Interviewer: The target is a CheY-like chemotaxis protein from Roseobacteraceae: MTGAGADAVKVLVVEDETFVALDLVMQLEDEGFECYEPCSSVDGALEFLETNDPDIAILDANLRGETPRRIAEALRSKGIPFVYVSGYGWDYISRQLPVAPLVAKPVRMTFLLNEMSAALGARSG

The starting binder is a nanobody: QVQLQESGGGLVQAGGSLRLSCAKSGRTSGLNSTGWFRQAPGKEREFVAAIRWDDGSTNYADSVKGRFTILRDKGMNTAYLQMNSLEPEDTAVYYCAASYLKSLYESLVAFWGQGTQVTVSS

Folding the sequences together gives this model.
């Protein structure tokens, strides 16, 4: 029954660097998205997904040395779209990951917003 | 997915009025802005008007301010463009557009309607 936020796209950010995560959340909220509290680890994100269904997720490709593979697999099984954010090593890492759009670091918001819009638009109705 | 079904175009004399409709269907949750662009023959597609779905705030191209009004009906999930005082220069194909963003940026439009012809004769 909430008014302004009832139709907002709900975003999960998974990023182990706290200030990077918070900065991204602020920028997404400026564009009209609603963000959950970011998750900083693979296990934390998986626990979150047991009881929550975001509309879209943004996954750092390196979470303290661990890839987001298990998160991506969980999101895929739930039909939730996601976008990877990655720096060095993407070519090797990507071979082990479910296919999804990539935004290279450093993140430019126009590129991220474009990939998010495309991923949201591709959802099964 | 999402489908944008447009209606309301046609031929009208200068000074006349038309009302375009854009009904959104499918998985429309999260579409935060809806509006119209138009493309006249031989010209680039240009922004016309947009409305935010959450609060109803509106934005218009300078060339249509005071003549066009964009409205929304959340219950019918439909946007309307009331076009008054039409001029021959308003002749174009009008395309409904929807975006997940608050602002309707052409390059970030998620869904486009099929287009409807508006022809204003002198």
């Amino acid at each position: 029954m909430t008014g302004a936020g009832a139709d907002a796209v709900k975003v999960l950010v998974v990023e182990d660097e706290t200030f990077v995560a918070l900065d991204l959340v602020m920028q997404l909220e400026d564009e009209g998205f609603e963000c959950y509290e970011p998750c900083s680890s693979v296990d934390g994100a998986l626990e979150f997904l047991e009881t929550n269904d975001p509309d879209i997720a943004i996954l750092d490709a390196n979470l303290r040395g661990e890839t987001p593979r298990r998160i991506a697999e969980a999101l895929r099984s739930k039909g939730i779209p996601f976008v990877y954010v990655s720096g060095y090593g993407w070519d090797y890492i990507s071979r082990q990951l479910p296919v999804a759009p990539l935004v290279a670091k450093p993140v430019r918001m126009t590129f991220l917003l474009n990939e998010m819009s495309a991923a949201l638009g591709a959802r099964s109705g | 997915q999402v489908q944008l079904q447009e209606s309301g175009g046609g031929l009208v004399q200068a000074g006349g009025s038309l009302r375009l409709s854009c009904a959104k269907s499918g998985r429309t949750s999260g579409l935060n802005s809806t509006g119209w662009f138009r493309q006249a023959p031989g010209k680039e597609r240009e922004f016309v008007a947009a409305i935010r779905w959450d609060d109803g705030s509106t934005n218009y191209a300078d060339s249509v301010k005071g003549r066009f009004t964009i409205l929304r009906d959340k219950g019918m999930n439909t946007a309307y463009l009331q076009m008054n005082s039409l001029e021959p220069e308003d002749t174009a194909v009008y395309y409904c557009a929807a975006s997940y963003l608050k602002s309707l940026y052409e390059s970030l439009v998620a869904f486009w309607g099929q287009g409807t012809q508006v022809t204003v004769s002198s």

Where do they meet?

Designer: All structures and binding outcomes here are computed predictions, not measurements. Numbering runs sequentially along each chain, not by an antibody scheme.

In the binder's CDR3 loop, Y100, L101, L108 and F111 lie against a target helix carrying L113, N114, S117, L120 and G121. Binder L101 also reaches target F33, and binder K102 meets target E31. CDR1 sits by the target's D7 and R123.

Interviewer: Suppose I say D55G/S99T/L108G impairs recognition of the target. True?

Designer: Not true; predicted recognition improves greatly. In CDR3, L108 rests against target L113 and N114, whereas G108 hydrogen-bonds through its backbone to target S117. T99 also bonds to S117, where S99 has no stable contact. Position 55, in CDR2, has none either way.

The pose shifts: binder Y100 gains hydrogen bonds to target S117 and R123, and binder S29 meets target D7, while binder R27 and K102 lose some contacts. Removing the leucine may let the loop settle closer to the helix, though no edit is isolated. This design becomes the parent sequence.

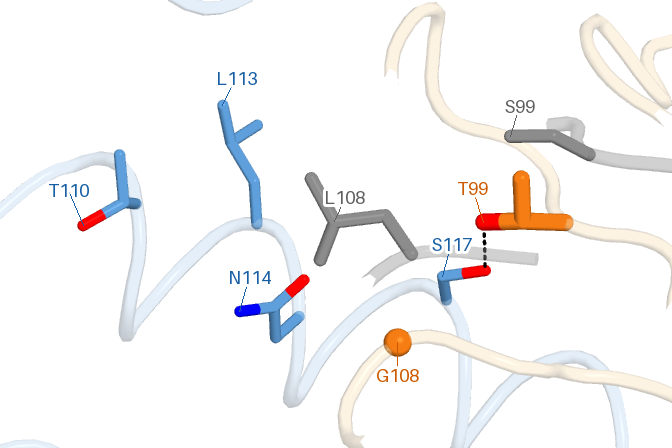
L108G and S99T near target L113, N114 and S117, with old side chains gray, new ones orange and target residues blue. Here and below, any dashes link polar atoms that lie close in one sampled model; the discussion ignores those that don't recur across predictions.

Interviewer: What would you expect from N32Y/Y100F/S103Q?

Designer: Expect much weaker binding. F100 keeps the tyrosine's contacts with target V9, S117 and L120, but lacks the hydroxyl and loses the hydrogen bond to target R123. Binder positions 32 and 103 only graze target E31, before and after. The lost bond is a plausible cause, despite a new contact between binder Y105 and target T110.

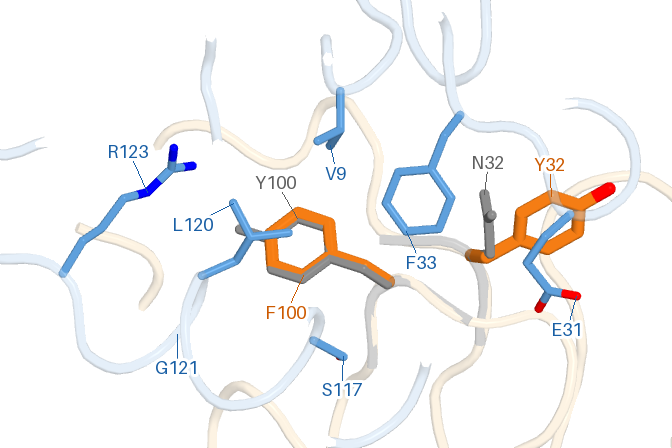
Y100F and N32Y with target V9, E31, S117, L120 and R123.

Interviewer: Does T99S/Y100S/G108A weaken or strengthen the association?

Designer: It weakens it sharply in the prediction. All three parent residues hydrogen-bond to target S117. The variant has no reliable pose, so its contacts are unknown, but serine is probably too small to cover target V9 and L120 as the tyrosine ring does.

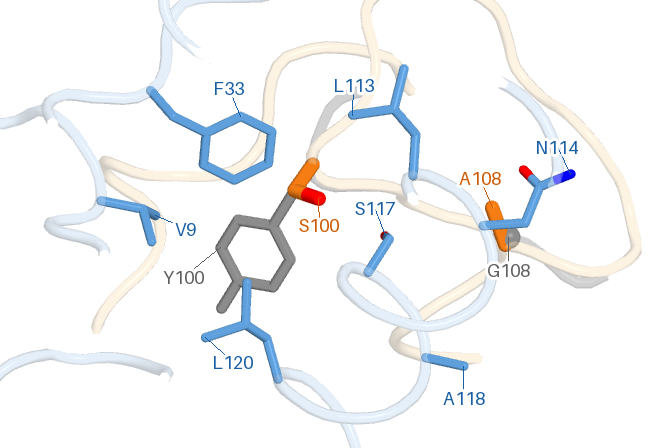
Y100S and G108A laid onto the parent pose, near target V9, S117 and L120.

Interviewer: Does R27S/S107K make this a weaker binder?

Designer: Not weaker; it is predicted to be stronger, in fact. In CDR1, R27 puts a positive charge near target R123, and S27, which makes no lasting contact, presumably relieves that repulsion. In CDR3, K107 still lies against target N114 but gives up the serine's hydrogen bond. Either edit could contribute, and both are carried into the new parent sequence.

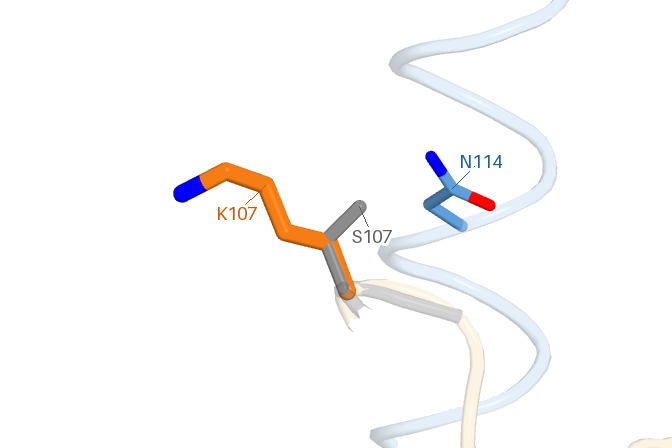
S107K beside target N114.

Interviewer: Should G30V/N32F/G108S be avoided?

Designer: Yes, predicted binding drops steeply, and no dependable pose emerges. Binder G30 and N32 lightly touch target D7 and E31, acidic neighbours that may suit hydrophobic replacements poorly. Serine at 108 also adds a side chain where the backbone approaches target S117.

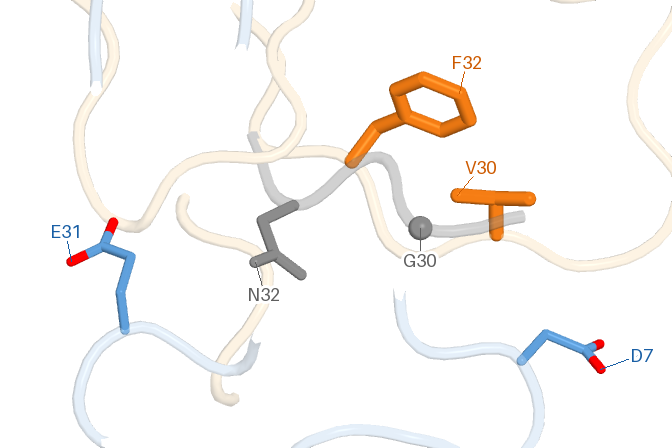
G30V and N32F laid onto the parent pose, near target D7 and E31.

Interviewer: How does S27R/G108N compare with the parent sequence in affinity?

Designer: Its predicted affinity falls far short, with no clear placement on the target. Arginine replaces a serine that has no stable contact and may restore the repulsion with target R123. Asparagine may crowd the backbone bond that G108 makes to target S117.

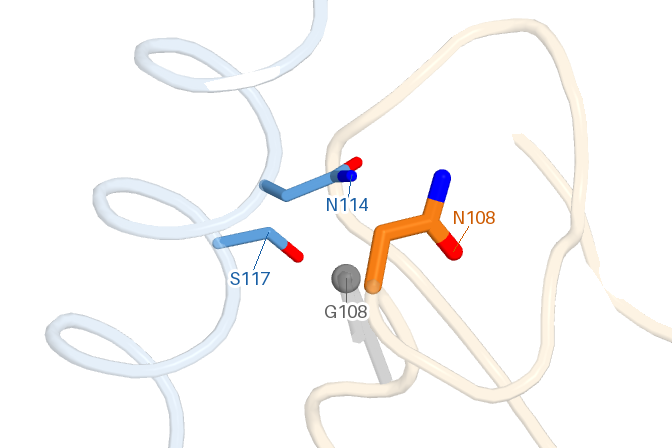
G108N with target N114 and S117.

Interviewer: N32S/L101Y would impair recognition. True?

Designer: True, predicted recognition is badly impaired. Binder L101 nestles among target E31, F33, L113, N114 and S117, while binder N32 only brushes E31. The new contacts are uncertain, but a longer, polar-tipped ring may not fit the space that leucine fills.

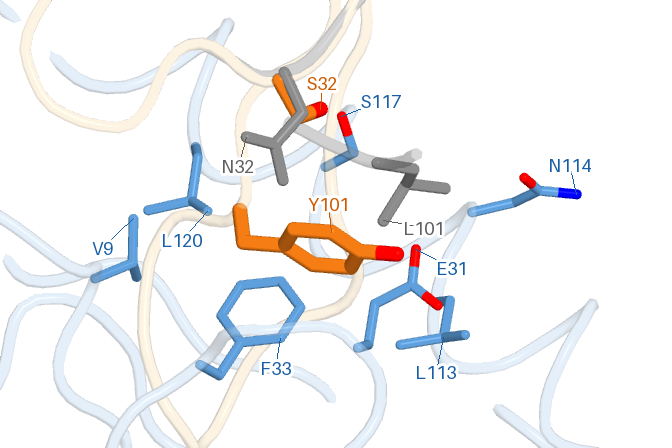
L101Y and N32S overlaid on the parent pose, with target E31, F33, L113 and S117.

Interviewer: What would you expect if D54S/G108N/A110P were applied?

Designer: Much weaker binding, likely, and the model finds no convincing pose. Binder D54 has no stable contact to lose, and A110 skims target S117, A118 and G121. Proline could distort CDR3 there, while asparagine at 108 could disturb the backbone bond to target S117.

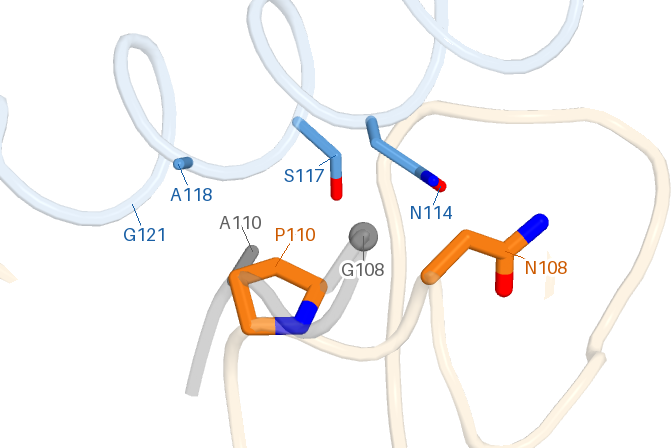
G108N and A110P with target N114, S117, A118 and G121.

Interviewer: Does S29Y/A110L strengthen the association or weaken it?

Designer: It is predicted to weaken it greatly. Binder S29 sits against target D7 and hydrogen-bonds to its backbone, and binder A110 lies at the edge of the helix contact. Both replacements are much larger, so crowding is possible, though there is no trustworthy pose to show it.

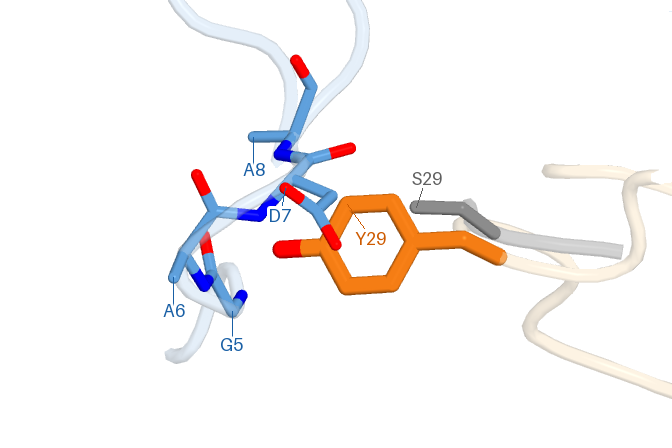
S29Y laid onto the parent pose, beside target G5, A6, D7 and A8.

Interviewer: I wonder whether Y100D/G108A/F111M makes a weaker binder.

Designer: Yes, a far weaker one by prediction, with its placement unresolved. Two aromatic rings go: Y100, which covers target V9, S117 and L120, and F111, which lies on target G121. Aspartate would bring charge to a largely hydrophobic patch, and alanine at 108 may hinder the approach to target S117.

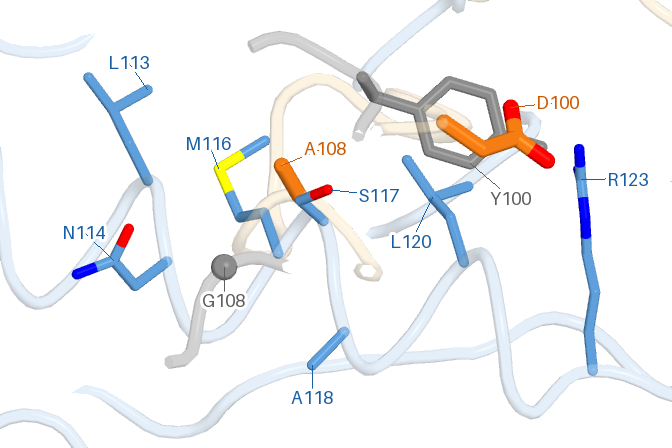
Y100D and G108A overlaid on the parent pose, near target S117, L120 and R123.

Interviewer: Is D54K/Y100T something to avoid?

Designer: Yes, computed binding falls heavily, leaving no reliable pose. Threonine has a hydroxyl but is probably too short to reach target R123 or replace the ring against target V9 and L120. Binder D54 makes no regular contact, so the contacts say nothing about its charge reversal.

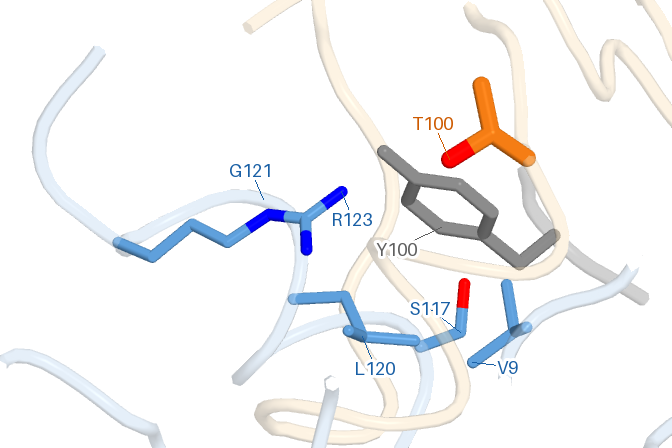
Y100T laid onto the parent pose, with target V9, L120 and R123.

Interviewer: How does S29M/G30K/Y100D measure up to the parent sequence?

Designer: It falls far below it in predicted affinity, and its contacts cannot be assigned. The CDR1 edits enlarge two small residues beside target D7. Lysine might seem suited to that aspartate, and D100 to target R123, but any such attraction apparently fails to make up for what is lost, including the tyrosine ring.

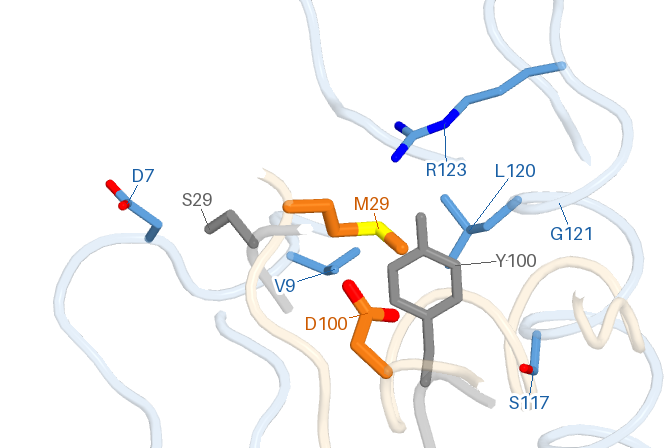
Y100D and S29M overlaid on the parent pose, with target D7, V9, L120 and R123.

Interviewer: Is it true that D54S/L101D would impair recognition?

Designer: True, and severely, according to the model, which gives no firm pose. Binder D54 has no consistent target partner, whereas L101 lies against target F33 and L113. Burying aspartate there would probably be costly, especially beside the negative charge of target E31.

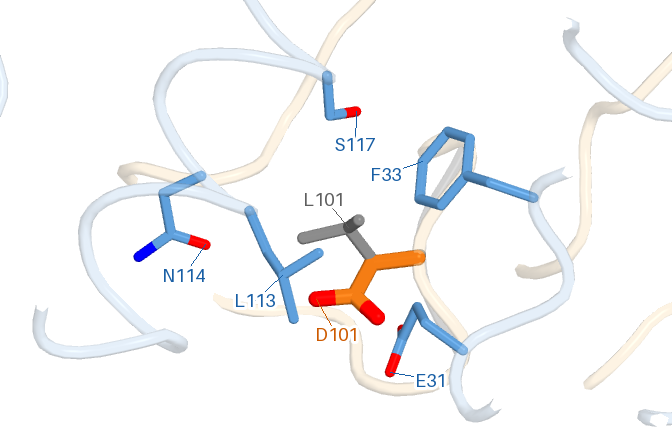
L101D laid onto the parent pose, among target E31, F33 and L113.

Interviewer: What should I expect from Y100R/K107E?

Designer: Expect far weaker binding. Arginine would replace the tyrosine's hydrogen bond to target R123 with a nearby like charge. Glutamate reverses the charge of the lysine resting on target N114. Either could hurt, and the pose is too uncertain to tell.

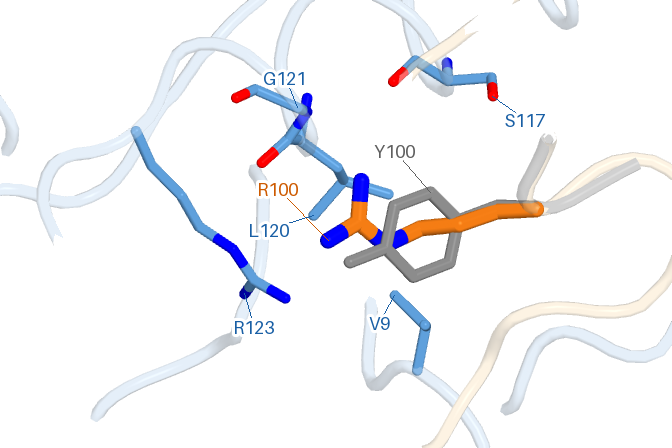
Y100R overlaid on the parent pose, near target V9, L120 and R123.

Interviewer: Does G30N/V109I weaken or strengthen binding?

Designer: It weakens predicted binding greatly, with no settled pose. Binder G30 only grazes target D7, and binder V109 target A118, so the contacts do not explain the loss. Glycine may permit a CDR1 shape that other residues disfavor.

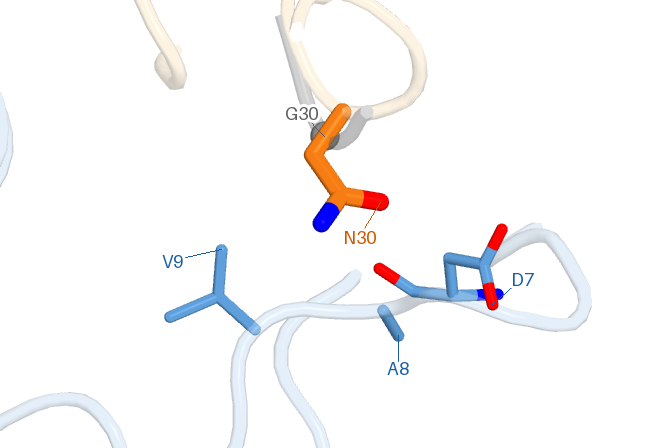
G30N laid onto the parent pose, beside target D7, A8 and V9.

Interviewer: Would Y100F/K107S/A110Q give a weaker binder?

Designer: Yes, it is modelled as much weaker, without a dependable pose. Phenylalanine cannot make the tyrosine's side-chain bond to target R123, and glutamine adds bulk where A110 skims the target helix. Serine at 107 bonds to target N114 in an earlier parent sequence, so it seems the least likely cause.

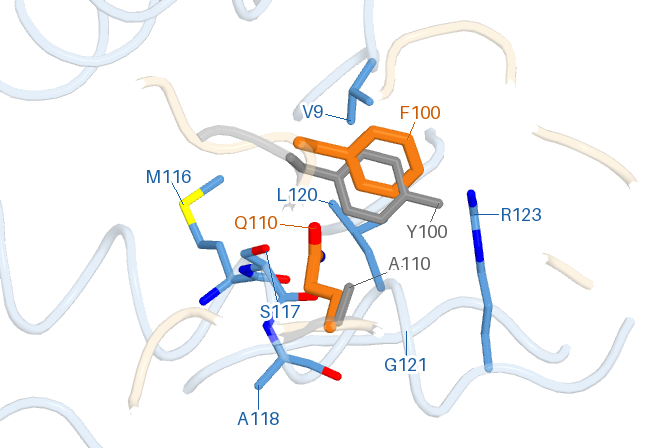
Y100F and A110Q overlaid on the parent pose, with target S117, A118, G121 and R123.

Interviewer: Should T99S/Y100F/G108L be avoided?

Designer: Yes, expected binding drops a long way. Positions 99 and 108 revert to starting residues that lack the bonds T99 and G108 make to target S117, and position 100 loses its hydroxyl. The hydrogen-bond network plausibly comes apart, though the new arrangement is unclear.

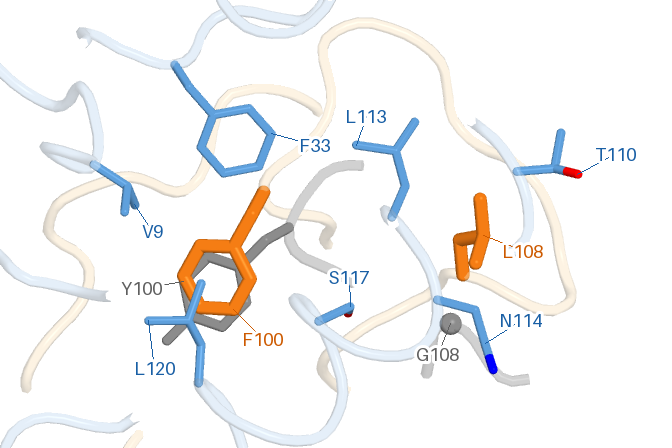
Y100F and G108L with target V9, L113, N114, S117 and L120.

Interviewer: How does S29P/Y105F/G108S compare with the parent sequence?

Designer: It falls far short in predicted affinity and has no clear pose. Proline cannot donate a hydrogen bond to the backbone of target D7 as S29 does, and serine at 108 may crowd target S117. Binder Y105 only brushes target T110 and N114, so its part is uncertain.

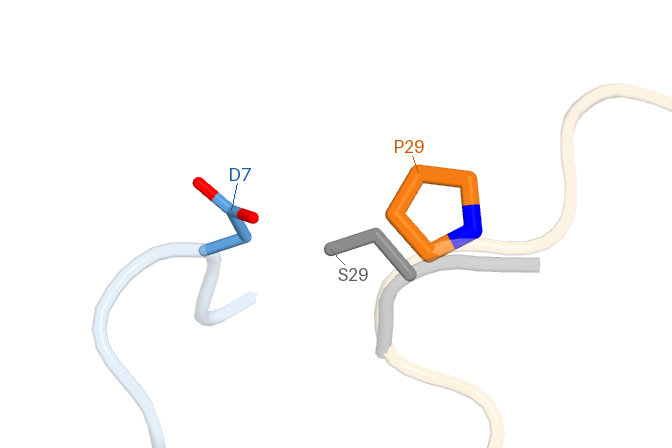
S29P laid onto the parent pose, beside target D7.

Interviewer: Which design comes out best overall?

Designer: The one carrying R27S/D55G/S99T/S107K/L108G. It is predicted to bind far better than the start, with moderate confidence in its interface. Its sequence is: QVQLQESGGGLVQAGGSLRLSCAKSGSTSGLNSTGWFRQAPGKEREFVAAIRWDGGSTNYADSVKGRFTILRDKGMNTAYLQMNSLEPEDTAVYYCAATYLKSLYEKGVAFWGQGTQVTVSS

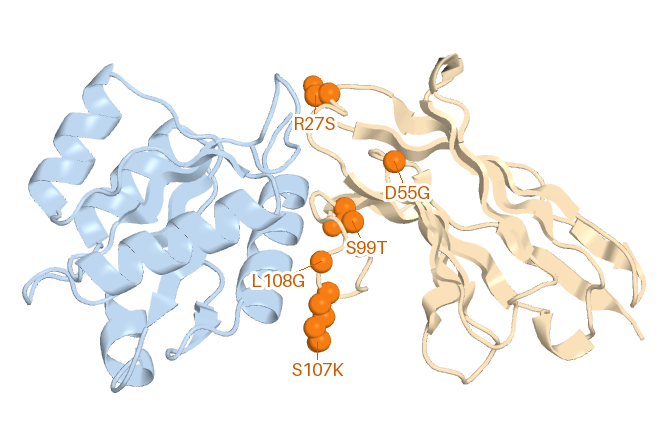
The whole final complex, with the target pale blue, the binder pale orange and side chains that differ from the start as orange spheres.

Interviewer: What does this target want from a binder?

Designer: The predictions favor a CDR3 that hydrogen-bonds to target S117 through threonine at 99 and the backbones of 100 and 108, with glycine at 108. They favor tyrosine at 100, its ring against target V9 and L120 and its hydroxyl available to target R123, and leucine at 101 against target F33 and L113. Around that core, binder K102 meets target D30 and E31, binder K107 meets target N114, and binder F111 covers target G121. In CDR1, they favor small residues at 29 and 30 beside target D7, and possibly an uncharged one at 27.

Designs fare poorly when they put a side chain at binder position 108, replace Y100, bring charge or a ring to 101, or enlarge 29, 30 or 110. Because the edits come in groups, each preference is an inference, with the most repeated support for keeping Y100 and G108.